Shaping a minibinder against a TetR/AcrR family regulator

Our target is a TetR/AcrR family transcriptional regulator from Sphingomonadaceae, possibly a single domain of it: MLVEKGLAASTIDCIAMRAGVAKGTFYHYFHDRAAMLEALRKRYSQHFADSVQAEMNVCDADDWQAQLDGWIAAVVREYGVSYALHDVIFHDPSVCHRNAMSEEAIVQNLAALLERGKSAGTWEIEDPLETAVCMFHGLHGLVDEAIVSGADPVRVAPRLSRLFANMLRAP

The site is mostly helical and mixes aliphatic, aromatic and charged side chains. We start from this 66-residue minibinder: MSIIQRVYRLLWSYFDLVNDPASDPADIAEVGRRLGEAIEQAKREAPPGLQWAVEDAEMTYRQLSR

The two are predicted to dock like this:
Amino acid sequence: MLVEKGLAASTIDCIAMRAGVAKGTFYHYFHDRAAMLEALRKRYSQHFADSVQAEMNVCDADDWQAQLDGWIAAVVREYGVSYALHDVIFHDPSVCHRNAMSEEAIVQNLAALLERGKSAGTWEIEDPLETAVCMFHGLHGLVDEAIVSGADPVRVAPRLSRLFANMLRAP
Amino acid sequence: MSIIQRVYRLLWSYFDLVNDPASDPADIAEVGRRLGEAIEQAKREAPPGLQWAVEDAEMTYRQLSR
């Protein structure tokens, strides 16, 4: 989703191949490549979410703020290590990037934390899942800005902690 | 371009060549050679957190080269 916009070039290539190549060759080429890419995306996403959950799990179970800070630090660190791989697996012009981020494991992990903090009275949140989606996209954007500018993306985490704390503060 | 990006770009090229019956065997051999070299370089140079992706690329490369 966050890699490339517009019509994928390989969609046009597939149309041209379908017109000029044997049906069996076209079908094998297109579907096998897409299946391989999808499997890689799933493994990347699961590895990412597992690493972040492990960081949250070392915090005290009732320390909602420490767990949020842990989630932020882990996501920033993991994306900072893996953005080159992320760009390759999500930067394929053959795939239209419209994802429901609410379905991603890493967003679900954050939403669950926000729900627990809401239920405990620590945070005032109307919709934890929607809030988690916004937080993830905001984080992703600030880390991307750091990467593009040559800054150390790890330095973004304290800024995100302050921004998100303000977002979660009761009116 | 990072080494992990080079590995996966070469892997996609190799995949396309191997699975297209019109491909020139010389092109398949050359891209396969470059992919093998990039994988070995990535084993040495890619961050520990990305070694799983290097291993995935190597397994795919071996399957395609059969």

All structures and binding outcomes here are computed estimates, and none has been measured. Each variant makes one or more swaps in the incumbent, the best binder so far.

What is the expected binding outcome of Asn19His, in the binder's first helix? Result: probably unchanged binding. Asn19 has no lasting contact with the target, and histidine only grazes target Thr11 as the pose shifts. The starting design remains the incumbent.

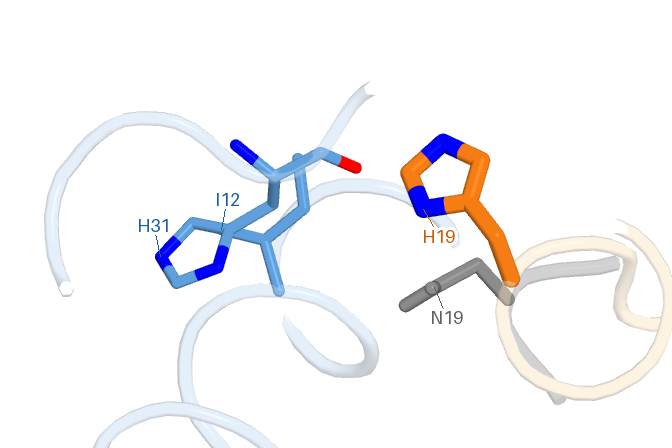
Asn19His is shown with target Ile12 and His31, with the old side chain gray, the new one orange and target residues blue. Only one of the repeated predictions is pictured each time, with dashes for its possible hydrogen bonds; the discussion ignores those that don't recur across predictions.

How does Leu50Ala, in the third helix, alter the way the binder recognises the target? Result: predicted recognition worsens. Leu50 rests against target Val81, Ser82 and Leu85, whereas the variant cannot be placed reliably. Alanine is probably too short to cover this largely nonpolar patch, and leucine stays.

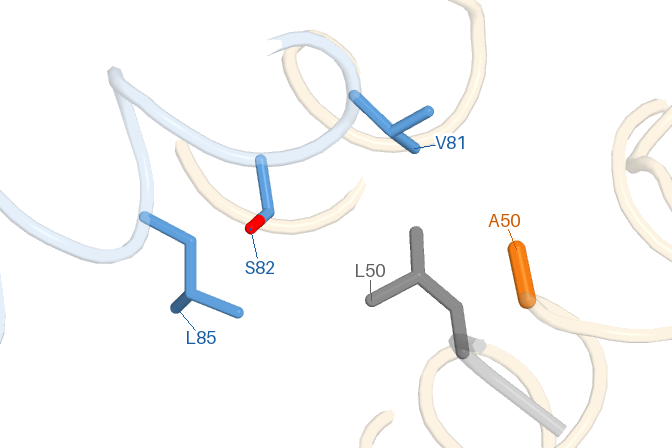
Leu50Ala is shown with target Val81, Ser82 and Leu85.

With Asp56His, also in the third helix, does the binder become less sticky toward the target? Result: yes, it is predicted to be less sticky. Asp56 lies against target Arg43 and forms a salt bridge with it. Histidine lacks the negative charge, which may explain why no convincing complex emerges. We keep aspartate.

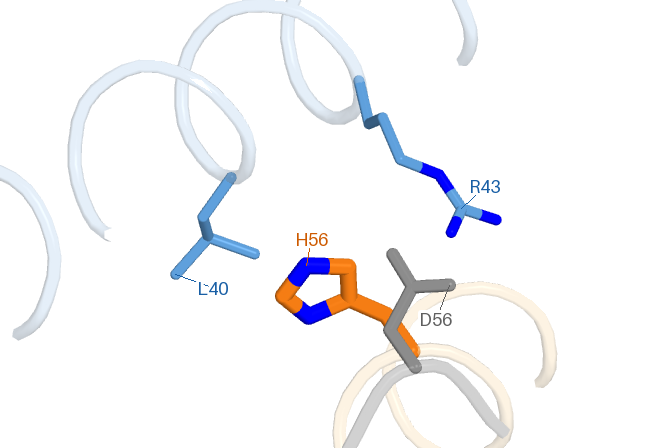
Asp56His is shown with target Leu40 and Arg43.

What should we expect from Trp52Phe with Thr60Ala, both in the third helix? Result: probably about the same binding, so neither is kept. Phenylalanine retains tryptophan's contacts with target Leu40, Arg43, Tyr44, His47 and Leu85, while alanine settles against target Met36, which threonine only brushed. In the shifted pose, binder Leu11 reaches target Met36 and the backbone of binder Gly49 hydrogen-bonds to target His47, but binder Tyr8 and Phe15 lose target Leu85 and Arg33, respectively.

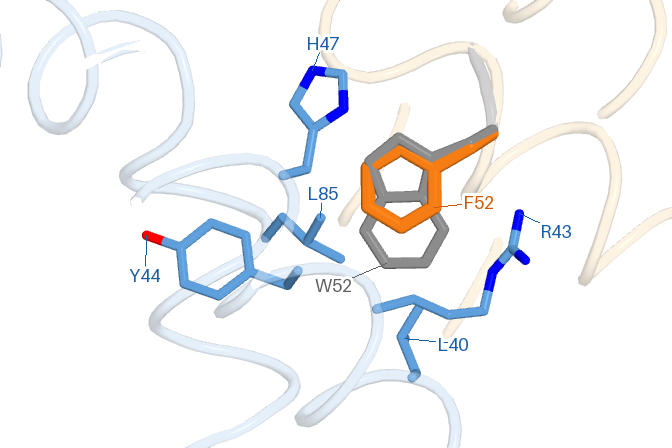
Trp52Phe is shown with target Leu40, Arg43, Tyr44, His47 and Leu85.

How does Phe15Tyr, in the first helix, alter recognition? Result: modelled recognition is essentially unchanged. Either ring lies against target Asp32, Arg33 and Met36. Tyrosine adds a hydrogen bond to the backbone of that arginine, perhaps only repaying the cost of taking its hydroxyl out of water. Phenylalanine stays.

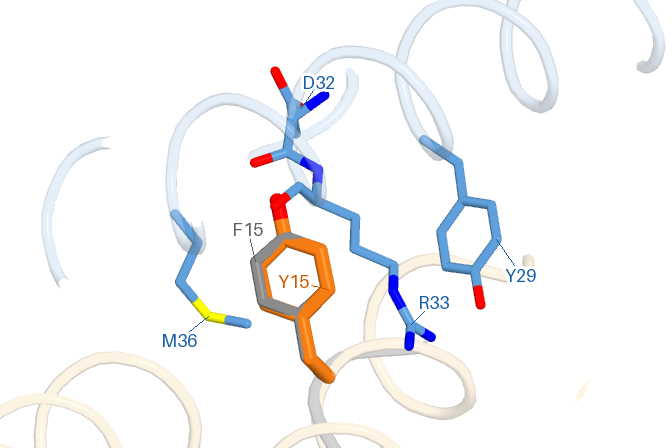
Phe15Tyr is shown with target Tyr29, Asp32, Arg33 and Met36.

Does the binder become less sticky with Asp16Asn in the first helix and Pro47Ile in a loop? Result: yes, far less sticky by prediction, and both are dropped. Asp16 forms a salt bridge with target Arg33 and both touches and hydrogen-bonds to target Tyr29, while Pro47 leans on target Val81. The variant has no dependable pose. The lost charge is a plausible cause, but the pair cannot tell us which swap is responsible.

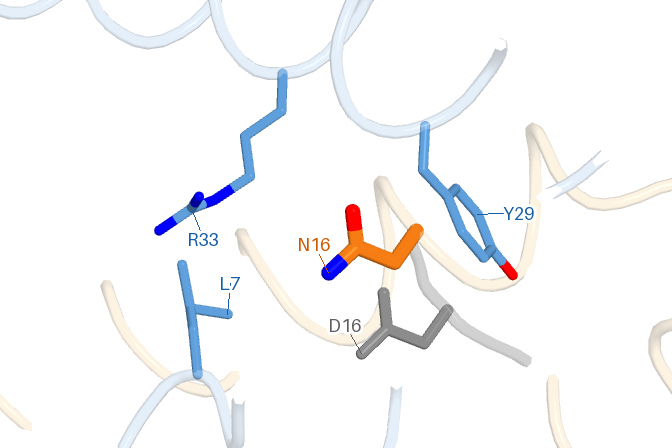
Asp16Asn is shown with target Leu7, Tyr29 and Arg33.

What is the expected outcome of Asp16Ile alone? Result: probably greatly diminished binding, with no trustworthy placement on the target. An isoleucine side chain can supply neither the salt bridge to target Arg33 nor the hydrogen bond to target Tyr29. This suggests that aspartate's polar chemistry matters in its own right, and we retain it.

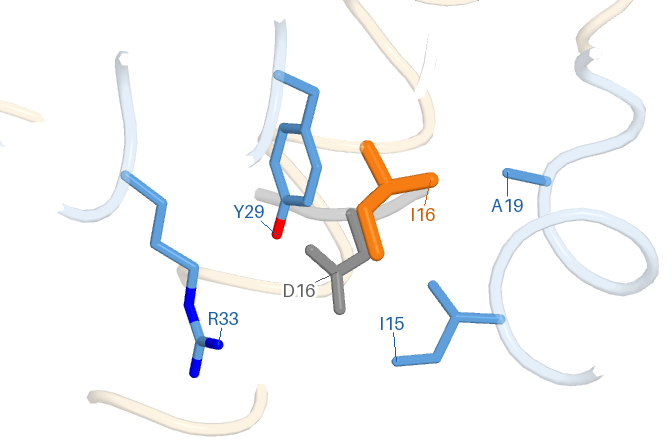
Asp16Ile is shown with target Ile15, Ala19, Tyr29 and Arg33.

How do Tyr8Lys in the first helix and Pro21Asn in the following loop alter recognition? Result: predicted recognition worsens sharply, and both are discarded. Tyr8 sits against target Leu40 and Leu85, and Pro21 against target Thr25, but the variant's position is uncertain. Putting a charge among leucines is probably costly, though losing proline may contribute.

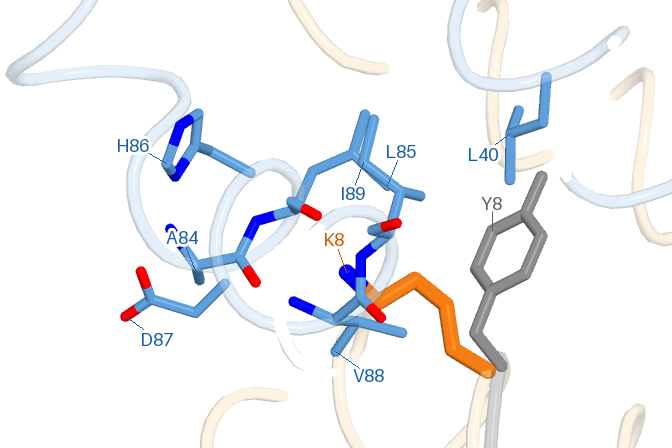
Tyr8Lys is shown with target residues including Leu40, Leu85, Val88 and Ile89.

With Ile4Lys, early in the first helix, is the binder less sticky? Result: yes, it is computed to be much less sticky. Ile4 covers target Ala84 and Leu85, while lysine yields no credible docking. Those nonpolar side chains presumably offer its charge no compensation. Isoleucine stays.

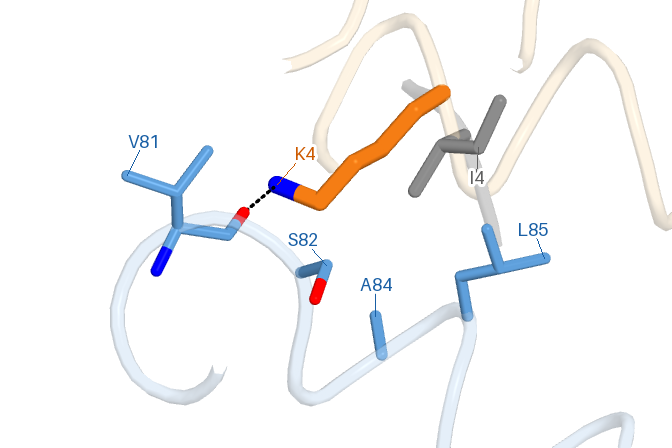
Ile4Lys is shown with target Val81, Ser82, Ala84 and Leu85.

What binding outcome do we expect from Thr60Ile, in the third helix? Result: probably improved binding. Threonine only skims target Met36, whereas isoleucine packs against it, plausibly because a larger nonpolar side chain suits methionine. The pose shifts, and binder Arg9 gains contact with target Val88. This variant becomes the incumbent.

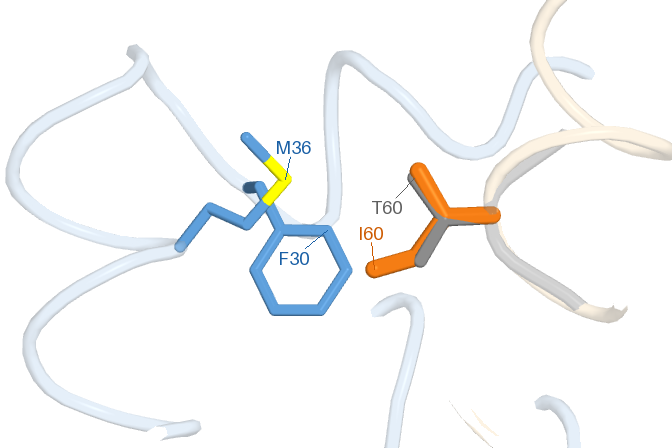
Thr60Ile is shown with target Phe30 and Met36.

How does Leu50Arg alter recognition? Result: modelled recognition becomes far worse. Leucine's packing against target Val81, Ser82 and Leu85 gives way to an unresolved pose, so we keep leucine. Taken with the alanine variant, this suggests that the patch needs both bulk and nonpolar character.

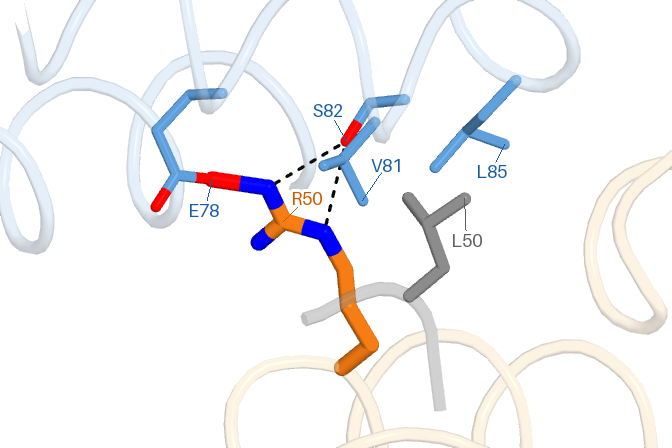
Leu50Arg is shown with target Glu78, Val81, Ser82 and Leu85.

Does Asn19His make the binder less sticky now that it carries Ile60? Result: no, it is predicted to become stickier, giving a new incumbent. Asparagine's faint contact with target Tyr27 is exchanged for faint contacts with target Phe30 and His31. As the pose moves, binder Phe15 gains target Phe30 and binder Arg9 loses target Val88. Such light contacts hardly explain the gain, but the earlier neutral outcome suggests that this swap depends on its surroundings.

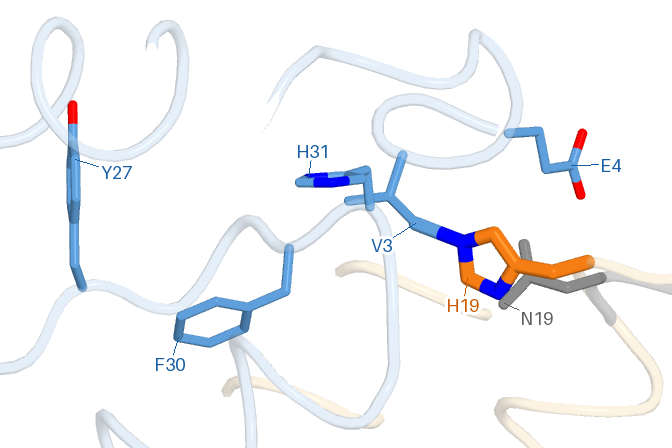
Asn19His is shown with target residues including Tyr27, Phe30 and His31.

What is the expected outcome of Trp52Tyr with Met59Ala, both in the third helix? Result: probably improved binding, and both enter the incumbent. Tryptophan touches target Arg43, Tyr44, His47 and Leu85, of which tyrosine keeps only His47. Ala59 meets target Tyr27, where methionine had no stable partner, and binder Pro47 leaves target Val81. The small alanine may allow a closer fit, but neither swap can be credited alone.

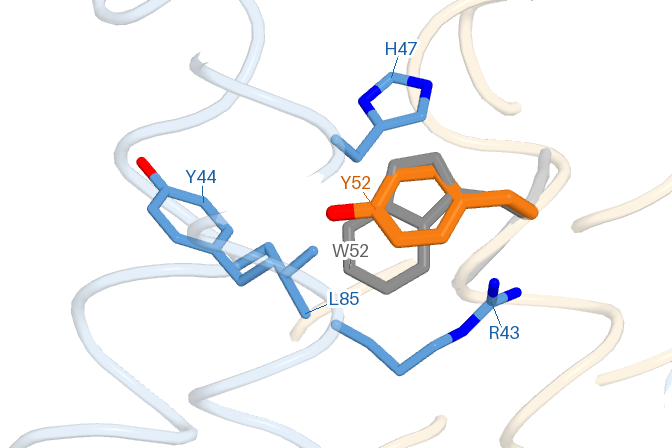
Trp52Tyr is shown with target Arg43, Tyr44, His47 and Leu85.

How does Gln63His, late in the third helix, alter recognition? Result: predicted recognition worsens, so glutamine stays. Gln63 lightly brushes target Tyr27 and His28, while histidine presses against target Phe30. The pose shifts and binder Gln5 loses its hydrogen bond to the backbone of target Ala84, a distant loss that may outweigh the local gain.

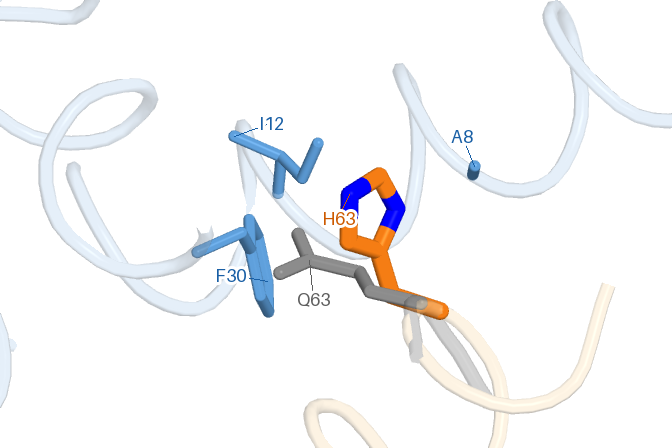
Gln63His is shown with target Ala8, Ile12 and Phe30.

With Arg66Phe at its tail, does the binder become less sticky? Result: no, it is expected to be about equally sticky. Neither side chain consistently reaches the target. A hydrogen bond appears between binder His19 and target Tyr29 without evident benefit, and the incumbent stands.

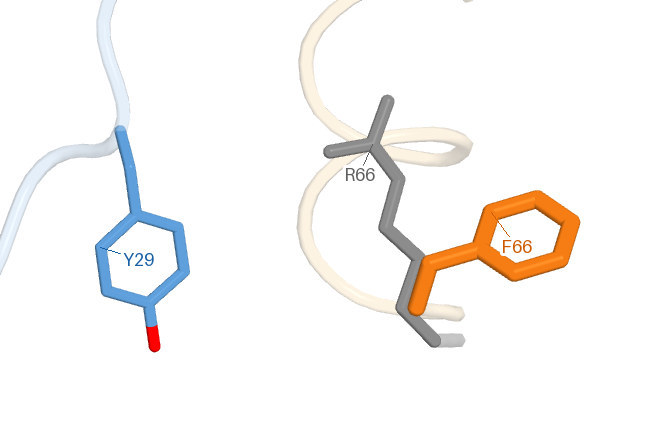
Arg66Phe is shown with target Tyr29.

What should we expect from Tyr52Thr with Asp56Leu? Result: probably much weaker binding, so both are rejected. Tyr52 rests on target His47, while Asp56 touches target Phe26 and forms a salt bridge with target Arg43. The variant finds no reliable arrangement. Losing the charge fits the earlier Asp56His outcome, although losing the ring may matter too.

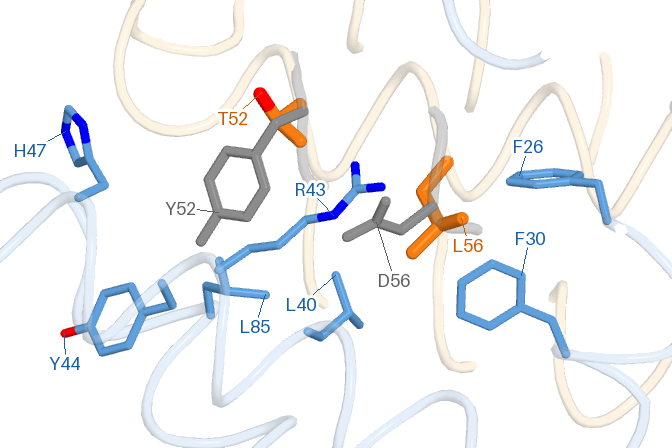
Asp56Leu and Tyr52Thr are shown with target residues including Phe26, Arg43 and His47.

How do Tyr52Trp and Ile60Gln alter recognition? Result: computed recognition worsens greatly, and neither is kept. Tryptophan extends beyond target His47 to Leu40, Arg43, Tyr44 and Leu85. However, Ile60 nestles among target Phe26, Phe30, Met36 and Leu40, whereas glutamine only grazes Met36. In the shifted pose, binder Gln5 gains target Val88, binder Tyr8 loses target Val88 and Ile89, and binder Phe15 loses target Arg33. A polar amide facing that oily cluster is the likelier problem, though it is not tested alone.

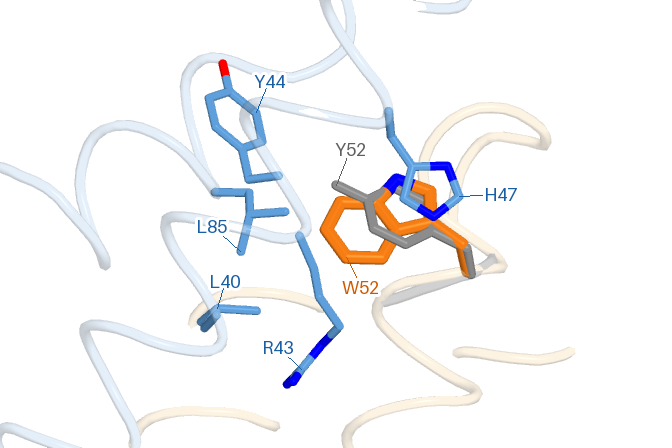
Tyr52Trp is shown with target Leu40, Arg43, Tyr44, His47 and Leu85.

The best design overall carries Asn19His, Trp52Tyr, Met59Ala and Thr60Ile, and is predicted to bind far better than the start, with a confidently modelled interface: MSIIQRVYRLLWSYFDLVHDPASDPADIAEVGRRLGEAIEQAKREAPPGLQYAVEDAEAIYRQLSR

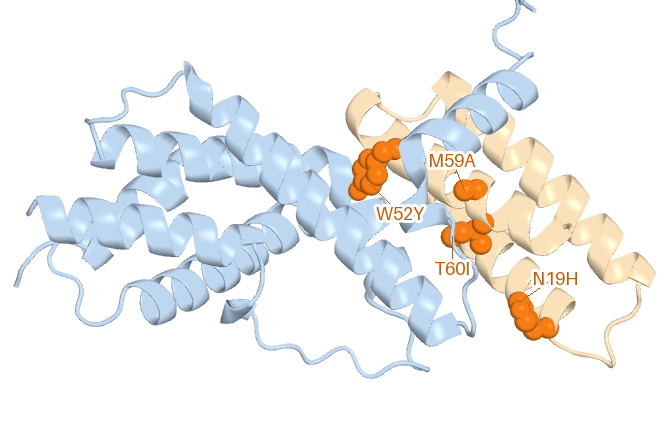
The final complex is shown with the target pale blue, the binder pale orange and side chains that differ from the start as orange spheres.

What, then, does this target want? The predictions favor a nonpolar face spread across two binder helices. Ile4, Tyr8, Leu50 and Ala53 gather around target Leu85, while binder Trp12, Phe15 and Ile60 surround target Met36. Sizeable aliphatic side chains suit binder positions 4, 50 and 60. The predictions also favor aspartates at binder positions 16 and 56, opposite target Arg33 and Arg43.

Binder position 52 appears to accept several aromatic rings, with tyrosine favored in combination with Ala59. His19 is favored once Ile60 is present, and glutamine is preferred to histidine at position 63. The predictions argue against putting positive charges into the nonpolar face, trimming binder Leu50 to alanine, or giving up either salt bridge.